Q: How can a small protein grip a surface where acidic side chains surround a few nonpolar ones? That is the problem at this site on the bacterial endoribonuclease YbeY.

Target: MSADLGDVPAALAPVVAAALRGAGVDDGHLSVELVGSGRIRELNRDHRGRDRPTDVLAFPVDGAGPSAGPRELGDVVICPEHASDVDEAAVHGVLHLCGYDHEADGGEMLALQRRILAGLRGDAAEGGDEAGA

Starting binder, 92 residues: GAASTALELLQKRVERLRKRYPEISKDEDFNEAIEKIVEKAAEALQKIEEADSDPDPEVYREEAREFYAEVKKEVAEFVARDEGARREIRRV

Backbone model:
């Protein structure tokens, strides 16, 4: 019915909700945190062995499968200084929490990511602007 | 290091969870149960670090994830206990 987005920045809540709907996930809790370059470098080093900044990290917990009781999807950490598109980084991270892995699939995750982002851009152009080019 | 940042991740998850369940987070037995789980997690993560000079960081995250599953079980148990107690008081 509804995911718990109370630990998601308000500006990203619609983006995260769209990503969850696109992944077919309609319940659970997750967090999204915006951090600076130094902090995400620390996390990347400690959790992935890469001592350099990156745009987004995801730390999954329960995934998208059947869940008895409260679903914890996990945490997404975004560095706006390194993310050329913060909405895209958020979608990317959320899809990872839902069990997608673009390094191990046949392109399914990135194709879904593109559809979600396209839908968000269409929603943002609501009203009289829908006839754009 | 990887052991300490995995523990930090678990602690942040617990902190957010307490905000989502404010009534049971006032319960001293709940708080003691959660503190014991976090303490066990810290010990388990330390043992991994001591037993292997350079384990895959995912091992620490998997361990922390299993302890968080225990936290979620405690939440479910105390939510059920709290709701049952309130219903019994209302009946009287």
């Amino acid at each position: 019915m509804s995911a718990d987005l109370g630990d998601v920045p308000a500006a990203l809540a619609p983006v995260v909700a769209a990503a969850l709907r696109g992944a077919g996930v309609d319940d659970g809790h997750l967090s999204v945190e915006l951090v600076g370059s130094g902090r995400i470098r620390e996390l990347n080093r400690d959790h992935r062995g890469r001592d350099r900044p990156t745009d987004v990290l995801a730390f999954p917990v329960d995934g998208a499968g059947p869940s008895a009781g409260p679903r914890e999807l996990g945490d997404v950490v975004i560095c706006p200084e390194h993310a050329s598109d913060v909405d895209e980084a958020a979608v990317h991270g959320v899809l990872h929490l839902c069990g997608y892995d673009h390094e191990a699939d046949g392109g399914e995750m990135l194709a879904l990511q593109r559809r979600i982002l396209a839908g968000l851009r269409g929603d943002a152009a609501e009203g009289g602007d829908e006839a754009g080019a | 290091g990887a052991a300490s940042t995995a523990l930090e991740l678990l602690q942040k998850r617990v902190e957010r969870l307490r905000k989502r369940y404010p009534e049971i987070s006032k319960d001293e037995d709940f708080n003691e149960a959660i503190e014991k789980i976090v303490e066990k997690a810290a010990e388990a993560l330390q043992k991994i670090e001591e037993a292997d000079s350079d384990p895959d960081p995912e091992v620490y995250r998997e361990e922390a994830r299993e302890f968080y599953a225990e936290v979620k079980k405690e939440v479910a148990e105390f939510v059920a206990r709290d709701e049952g107690a309130r219903r019994e008081i209302r009946r009287v």

A: Burying carboxylates costs them their water, so they generally need polar partners. All structures and binding outcomes here are computed predictions, not measurements.

Q: In binder helix 1, R16 forms salt bridges with target E33 and D75, hydrogen-bonds to S31 and rests against D7. Is R16I predicted to outperform the parent sequence, our best design so far?

A: No, it underperforms badly, with no reliable pose. Isoleucine probably leaves those carboxylates without a partner.

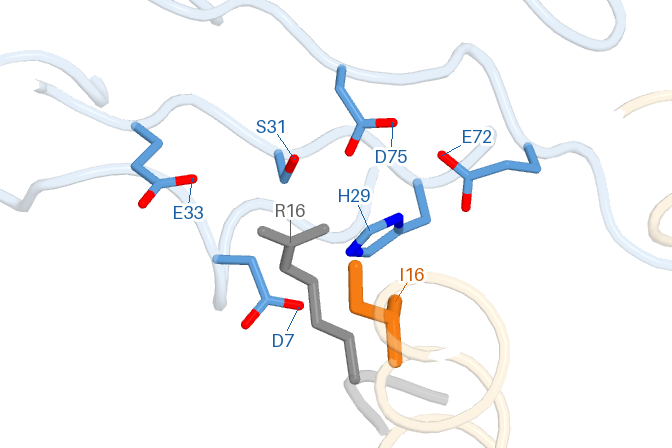
R16I near target S31, E33 and D75, with the old side chain gray, the new orange and target residues blue. Dashes in these pictures mark polar contacts in a single prediction; a bond that most other predictions lack is treated as absent in the text.

Q: Binder R13 pairs with target D75 and hydrogen-bonds to the F59 backbone. True or false: R13T+R16S lowers predicted binding.

A: True, sharply, and the pose is uncertain. Short, neutral side chains cannot form salt bridges, though the two effects are inseparable here.

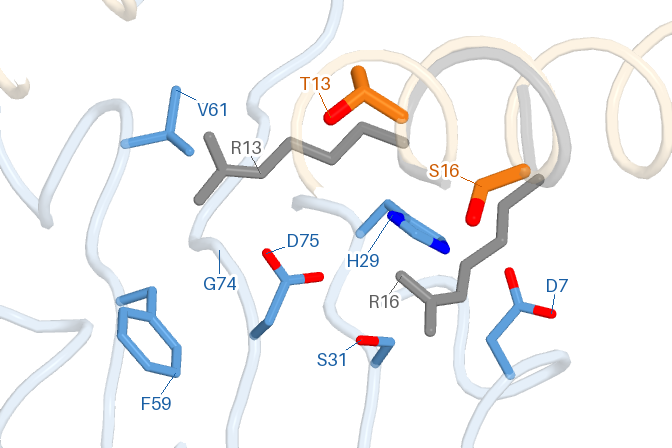
R13T+R16S laid onto the parent's pose, near target S31, F59 and D75.

Q: E63, in binder helix 4, has no steady target contact. Should E63L bind worse?

A: No, it is predicted to bind far better and becomes the parent sequence. L63 makes no steady contact either, but binder K72 gains a hydrogen bond to the target's A68 backbone. Removing negative charge or stabilizing the helix may help indirectly.

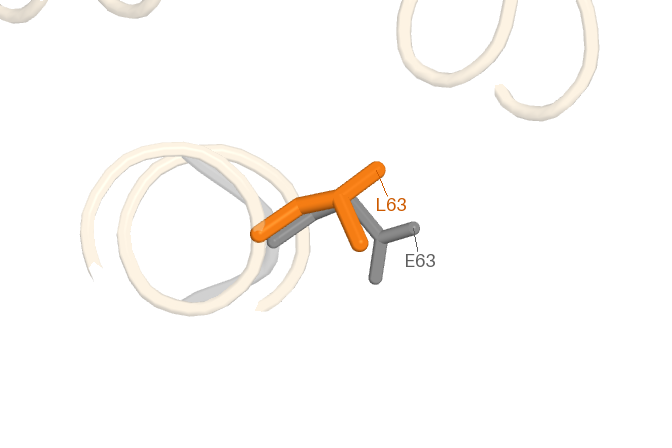
E63L, with no target residue close enough to draw.

Q: Binder E8 forms a salt bridge with target R39. Could E8D+R16A, which also changes the arginine facing target E33 and D75, weaken the modelled interaction?

A: Yes, greatly, and no dependable pose emerges. Aspartate shortens the reach toward R39, but losing R16 might suffice.

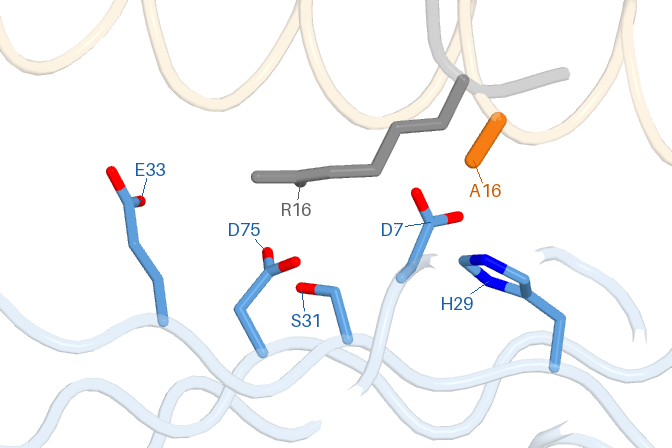
R16A, from E8D+R16A, near target S31, E33 and D75.

Q: R65, in binder helix 4, lies against target V61. Is R65W a better predicted binder?

A: No, far poorer. Tryptophan keeps that contact and hydrogen-bonds to the V61 backbone, but binder T5, R13 and R20 lose contacts with target H47, V61 and D7, respectively. Lost charge or a shifted fit may outweigh the local gain.

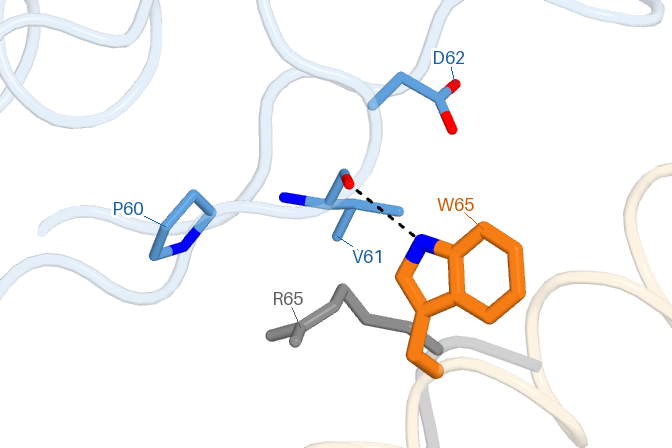
R65W beside target P60, V61 and D62.

Q: Binder A2 touches target D46. Does A2P outperform the parent sequence in the predictions?

A: No, they perform alike, so A2 stays. Proline keeps the contact, and is often tolerated at the start of a helix.

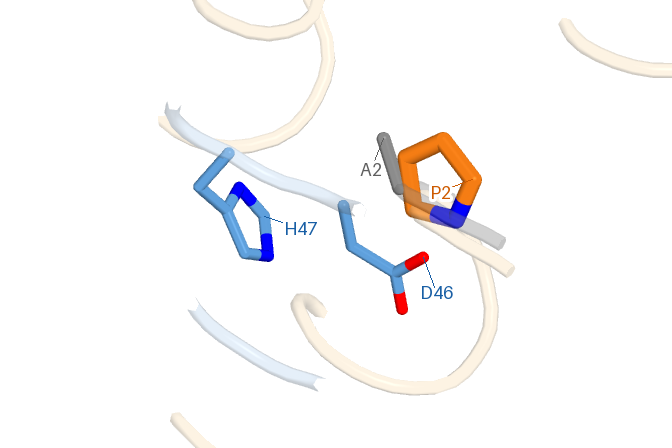
A2P beside target D46 and H47.

Q: Binder E8 pairs with target R39, while Y21, in a binder loop, grazes target P70. True or false: E8I+Y21H reduces expected binding.

A: True, it binds less well in the model. Neither new residue holds a steady contact, and binder R13 stops packing against target D75. The lost R39 salt bridge may contribute, but is not isolated.

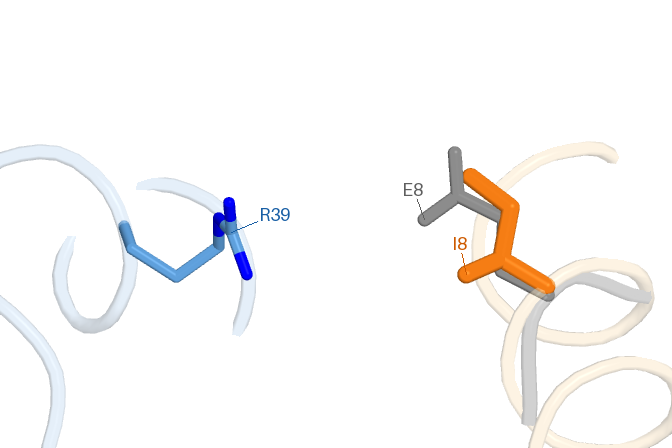
E8I, from E8I+Y21H, near target R39.

Q: Should R16A alone, replacing the partner of target S31, E33 and D75, bind worse?

A: Yes, far worse by prediction. Alanine touches target H29, and binder K12 picks up target S31 and D75, apparently without replacing what arginine supplies.

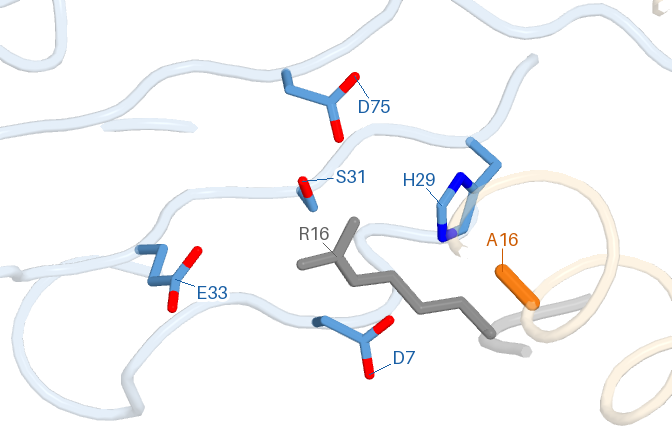
R16A near target H29, S31, E33 and D75.

Q: Could Y21M, at the binder position skimming target P70, weaken predicted binding?

A: Yes, severely. Methionine makes no steady contact, and distant binder T5 loses target L43 and H47. So faint an original contact hardly explains this; tyrosine may support the binder's own shape.

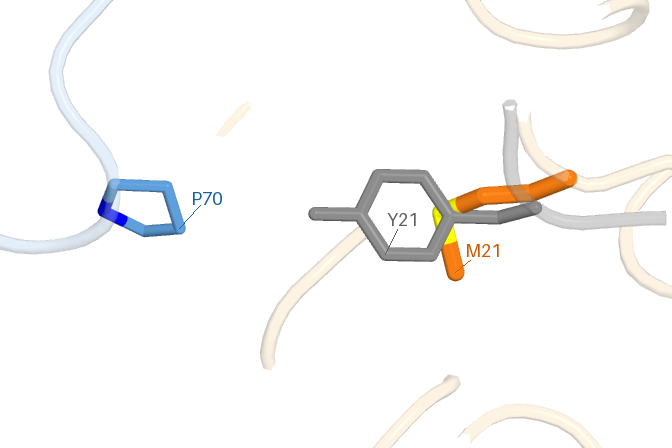
Y21M near target P70.

Q: R61, in binder helix 4, hydrogen-bonds to target H47 and lies against H47 and F59. Is R61Q a better predicted binder?

A: No, they are on par, and R61 stays. Glutamine retains only the H47 packing, while binder T5 loses target L43 and H47. These hydrogen bonds seem dispensable.

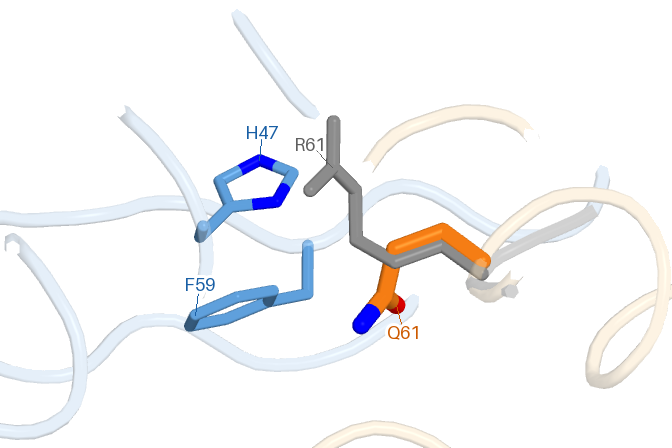
R61Q beside target H47 and F59.

Q: Binder R13 engages target F59, V61 and D75, and binder Y68 rests on target E72. Is R13M+Y68H predicted to outperform the parent sequence?

A: No, it falls far behind, without a trustworthy pose. Methionine is long but cannot pair with D75, and histidine offers a smaller ring; either could matter.

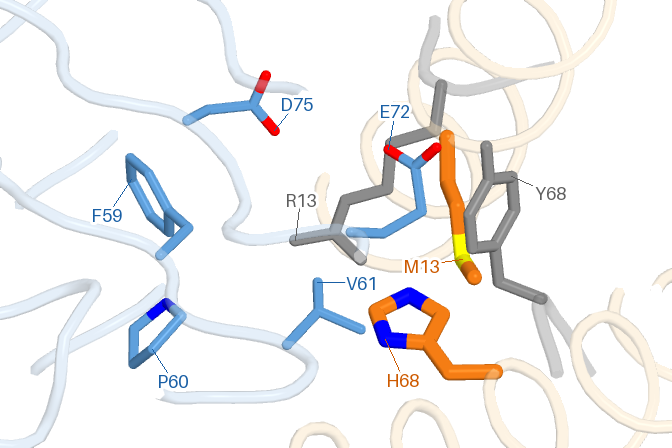
R13M+Y68H near target F59, V61, E72 and D75.

Q: Binder G1 brushes target D46, and binder K12 pairs with target E33 near the like-charged R39. True or false: G1K+K12H lowers modelled binding.

A: True, by a large margin. K1 still only brushes D46, and H12 has no steady contact. Losing the E33 salt bridge plausibly outweighs any relief from repulsion, though the substitutions come together.

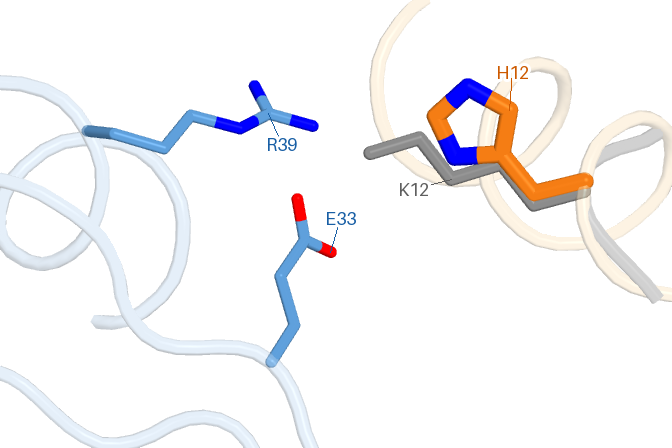
K12H, from G1K+K12H, near target E33 and R39.

Q: Binder G1 only grazes target D46, and A76, in helix 4, has no steady contact. Should G1S+A76V bind worse?

A: No, it should bind better, and both join E63L in the parent sequence. The S1 backbone hydrogen-bonds to D46, and V76 lightly touches target G69 and P70. Either edge of the interface could supply the gain.

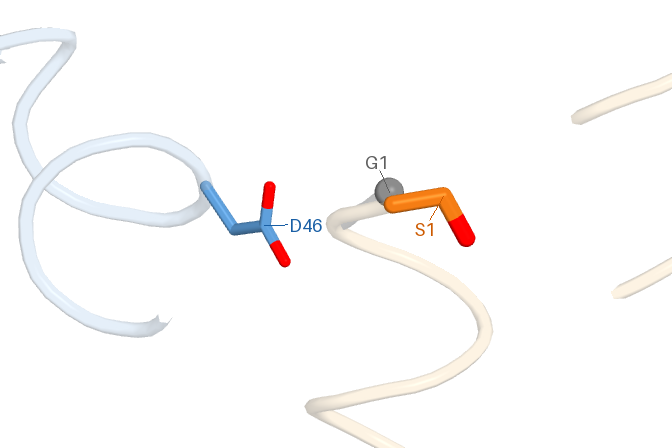
G1S, from G1S+A76V, beside target D46.

Q: Binder R65 and Y68 lie against target V61 and E72, respectively. Could R65E+Y68D weaken the predicted interaction?

A: Yes, drastically, leaving no credible pose. The added carboxylates probably repel target D62 and E72.

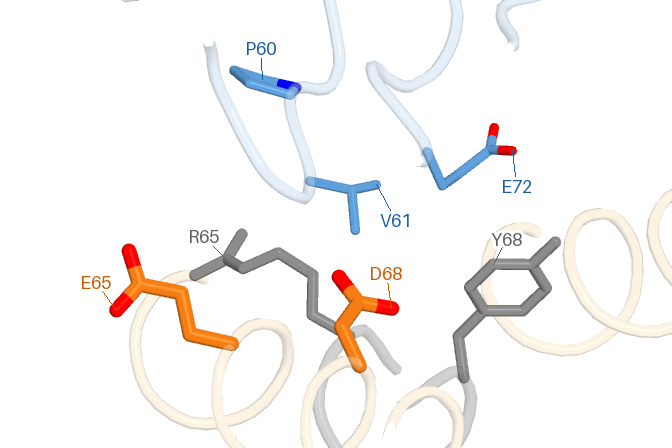
R65E+Y68D near target P60, V61 and E72.

Q: R20, in binder helix 1, forms salt bridges with target D7 and E72 and hydrogen-bonds to H29. Is R20Q a better predicted binder?

A: No, much poorer. Glutamine merely grazes target P70, and binder R16 gains target H29 but loses E33. Polarity without charge seems insufficient.

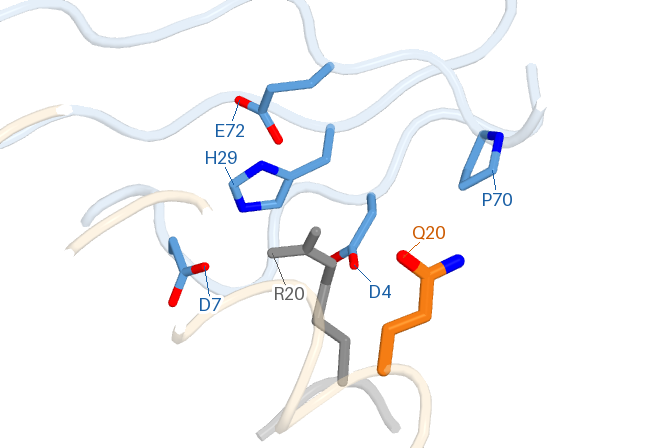
R20Q near target D7, H29, P70 and E72.

Q: Binder A2 touches target D46, and binder R20 links target D7, H29 and E72. Is A2K+R20G expected to outperform the parent sequence?

A: No, it underperforms heavily. K2 keeps the D46 contact, G20 has no steady partner, and binder R16 again loses target E33. Given R20Q, the missing arginine is the likelier cause.

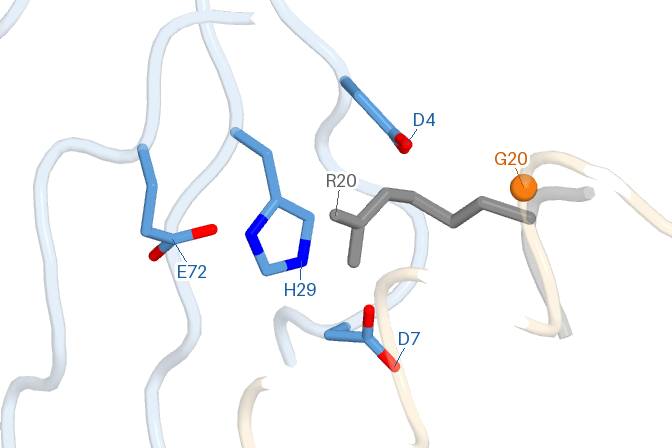
R20G, from A2K+R20G, near target D7, H29 and E72.

Q: Binder P57 sits against target D46 and H47, while binder R16 bridges target E33 and D75. True or false: R16H+P57N reduces predicted binding.

A: True, greatly. N57 hydrogen-bonds to the D46 backbone and touches H47, while H16 contacts target D7 and H29 without salt bridges. Shorter and mostly neutral, histidine probably shares the shortcoming of the other R16 replacements.

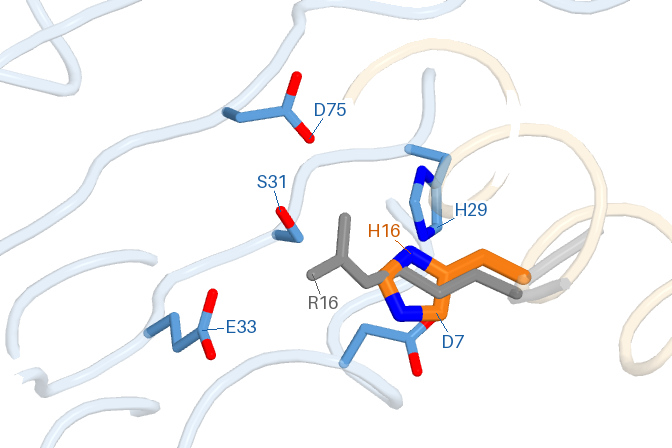
R16H, from R16H+P57N, near target D7, H29, E33 and D75.

Q: Binder R20 pairs with target D7 and E72, and binder R61 holds target H47 and F59. Should R20H+R61A bind worse?

A: Yes, far worse in the prediction. H20 rests on target P70, and A61 hardly reaches H47. Since R61Q is tolerated and R20Q is not, position 20 is the stronger suspect, although alanine could also cost packing.

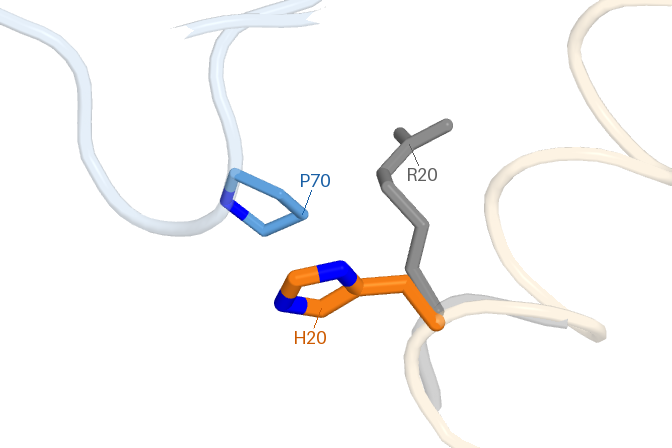
R20H, from R20H+R61A, near target P70, with the old binder laid onto the new pose.

Q: Which design is best overall?

A: G1S+E63L+A76V, with a confidently modelled interface and far better predicted binding than the start: SAASTALELLQKRVERLRKRYPEISKDEDFNEAIEKIVEKAAEALQKIEEADSDPDPEVYRELAREFYAEVKKEVVEFVARDEGARREIRRV

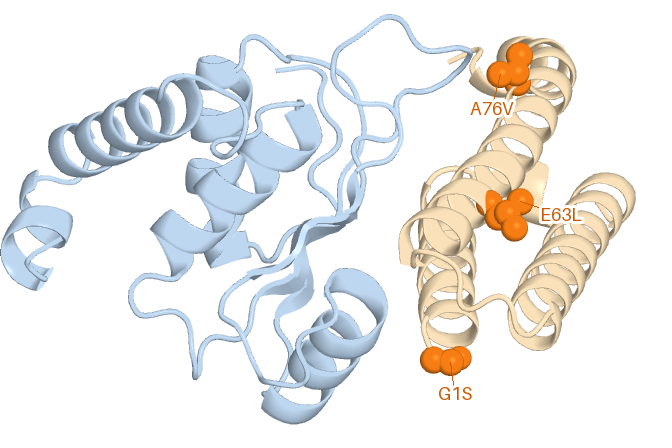
The final complex, target pale blue and binder pale orange, with changed side chains as orange spheres.

Q: What does this target want from a binder?

A: The predictions favor long, positive side chains along helix 1, most clearly R16 facing target E33 and D75, and R20 facing target D7 and E72. Binder K12 and R13 serve the same acidic patch, and E8 complements target R39, though these are changed only in combinations.

Around them, binder T5 hydrogen-bonds to target D46 and H47, L9 covers target F59, and K72 pairs with target D62. The predictions also favor keeping binder Y21, R65 and Y68, with leucine at 63 and S1 alongside V76. Position 2 tolerates proline, and 61 glutamine. They disfavor neutralizing the helix 1 arginines, placing tryptophan at 65, or adding acids at 65 and 68 together.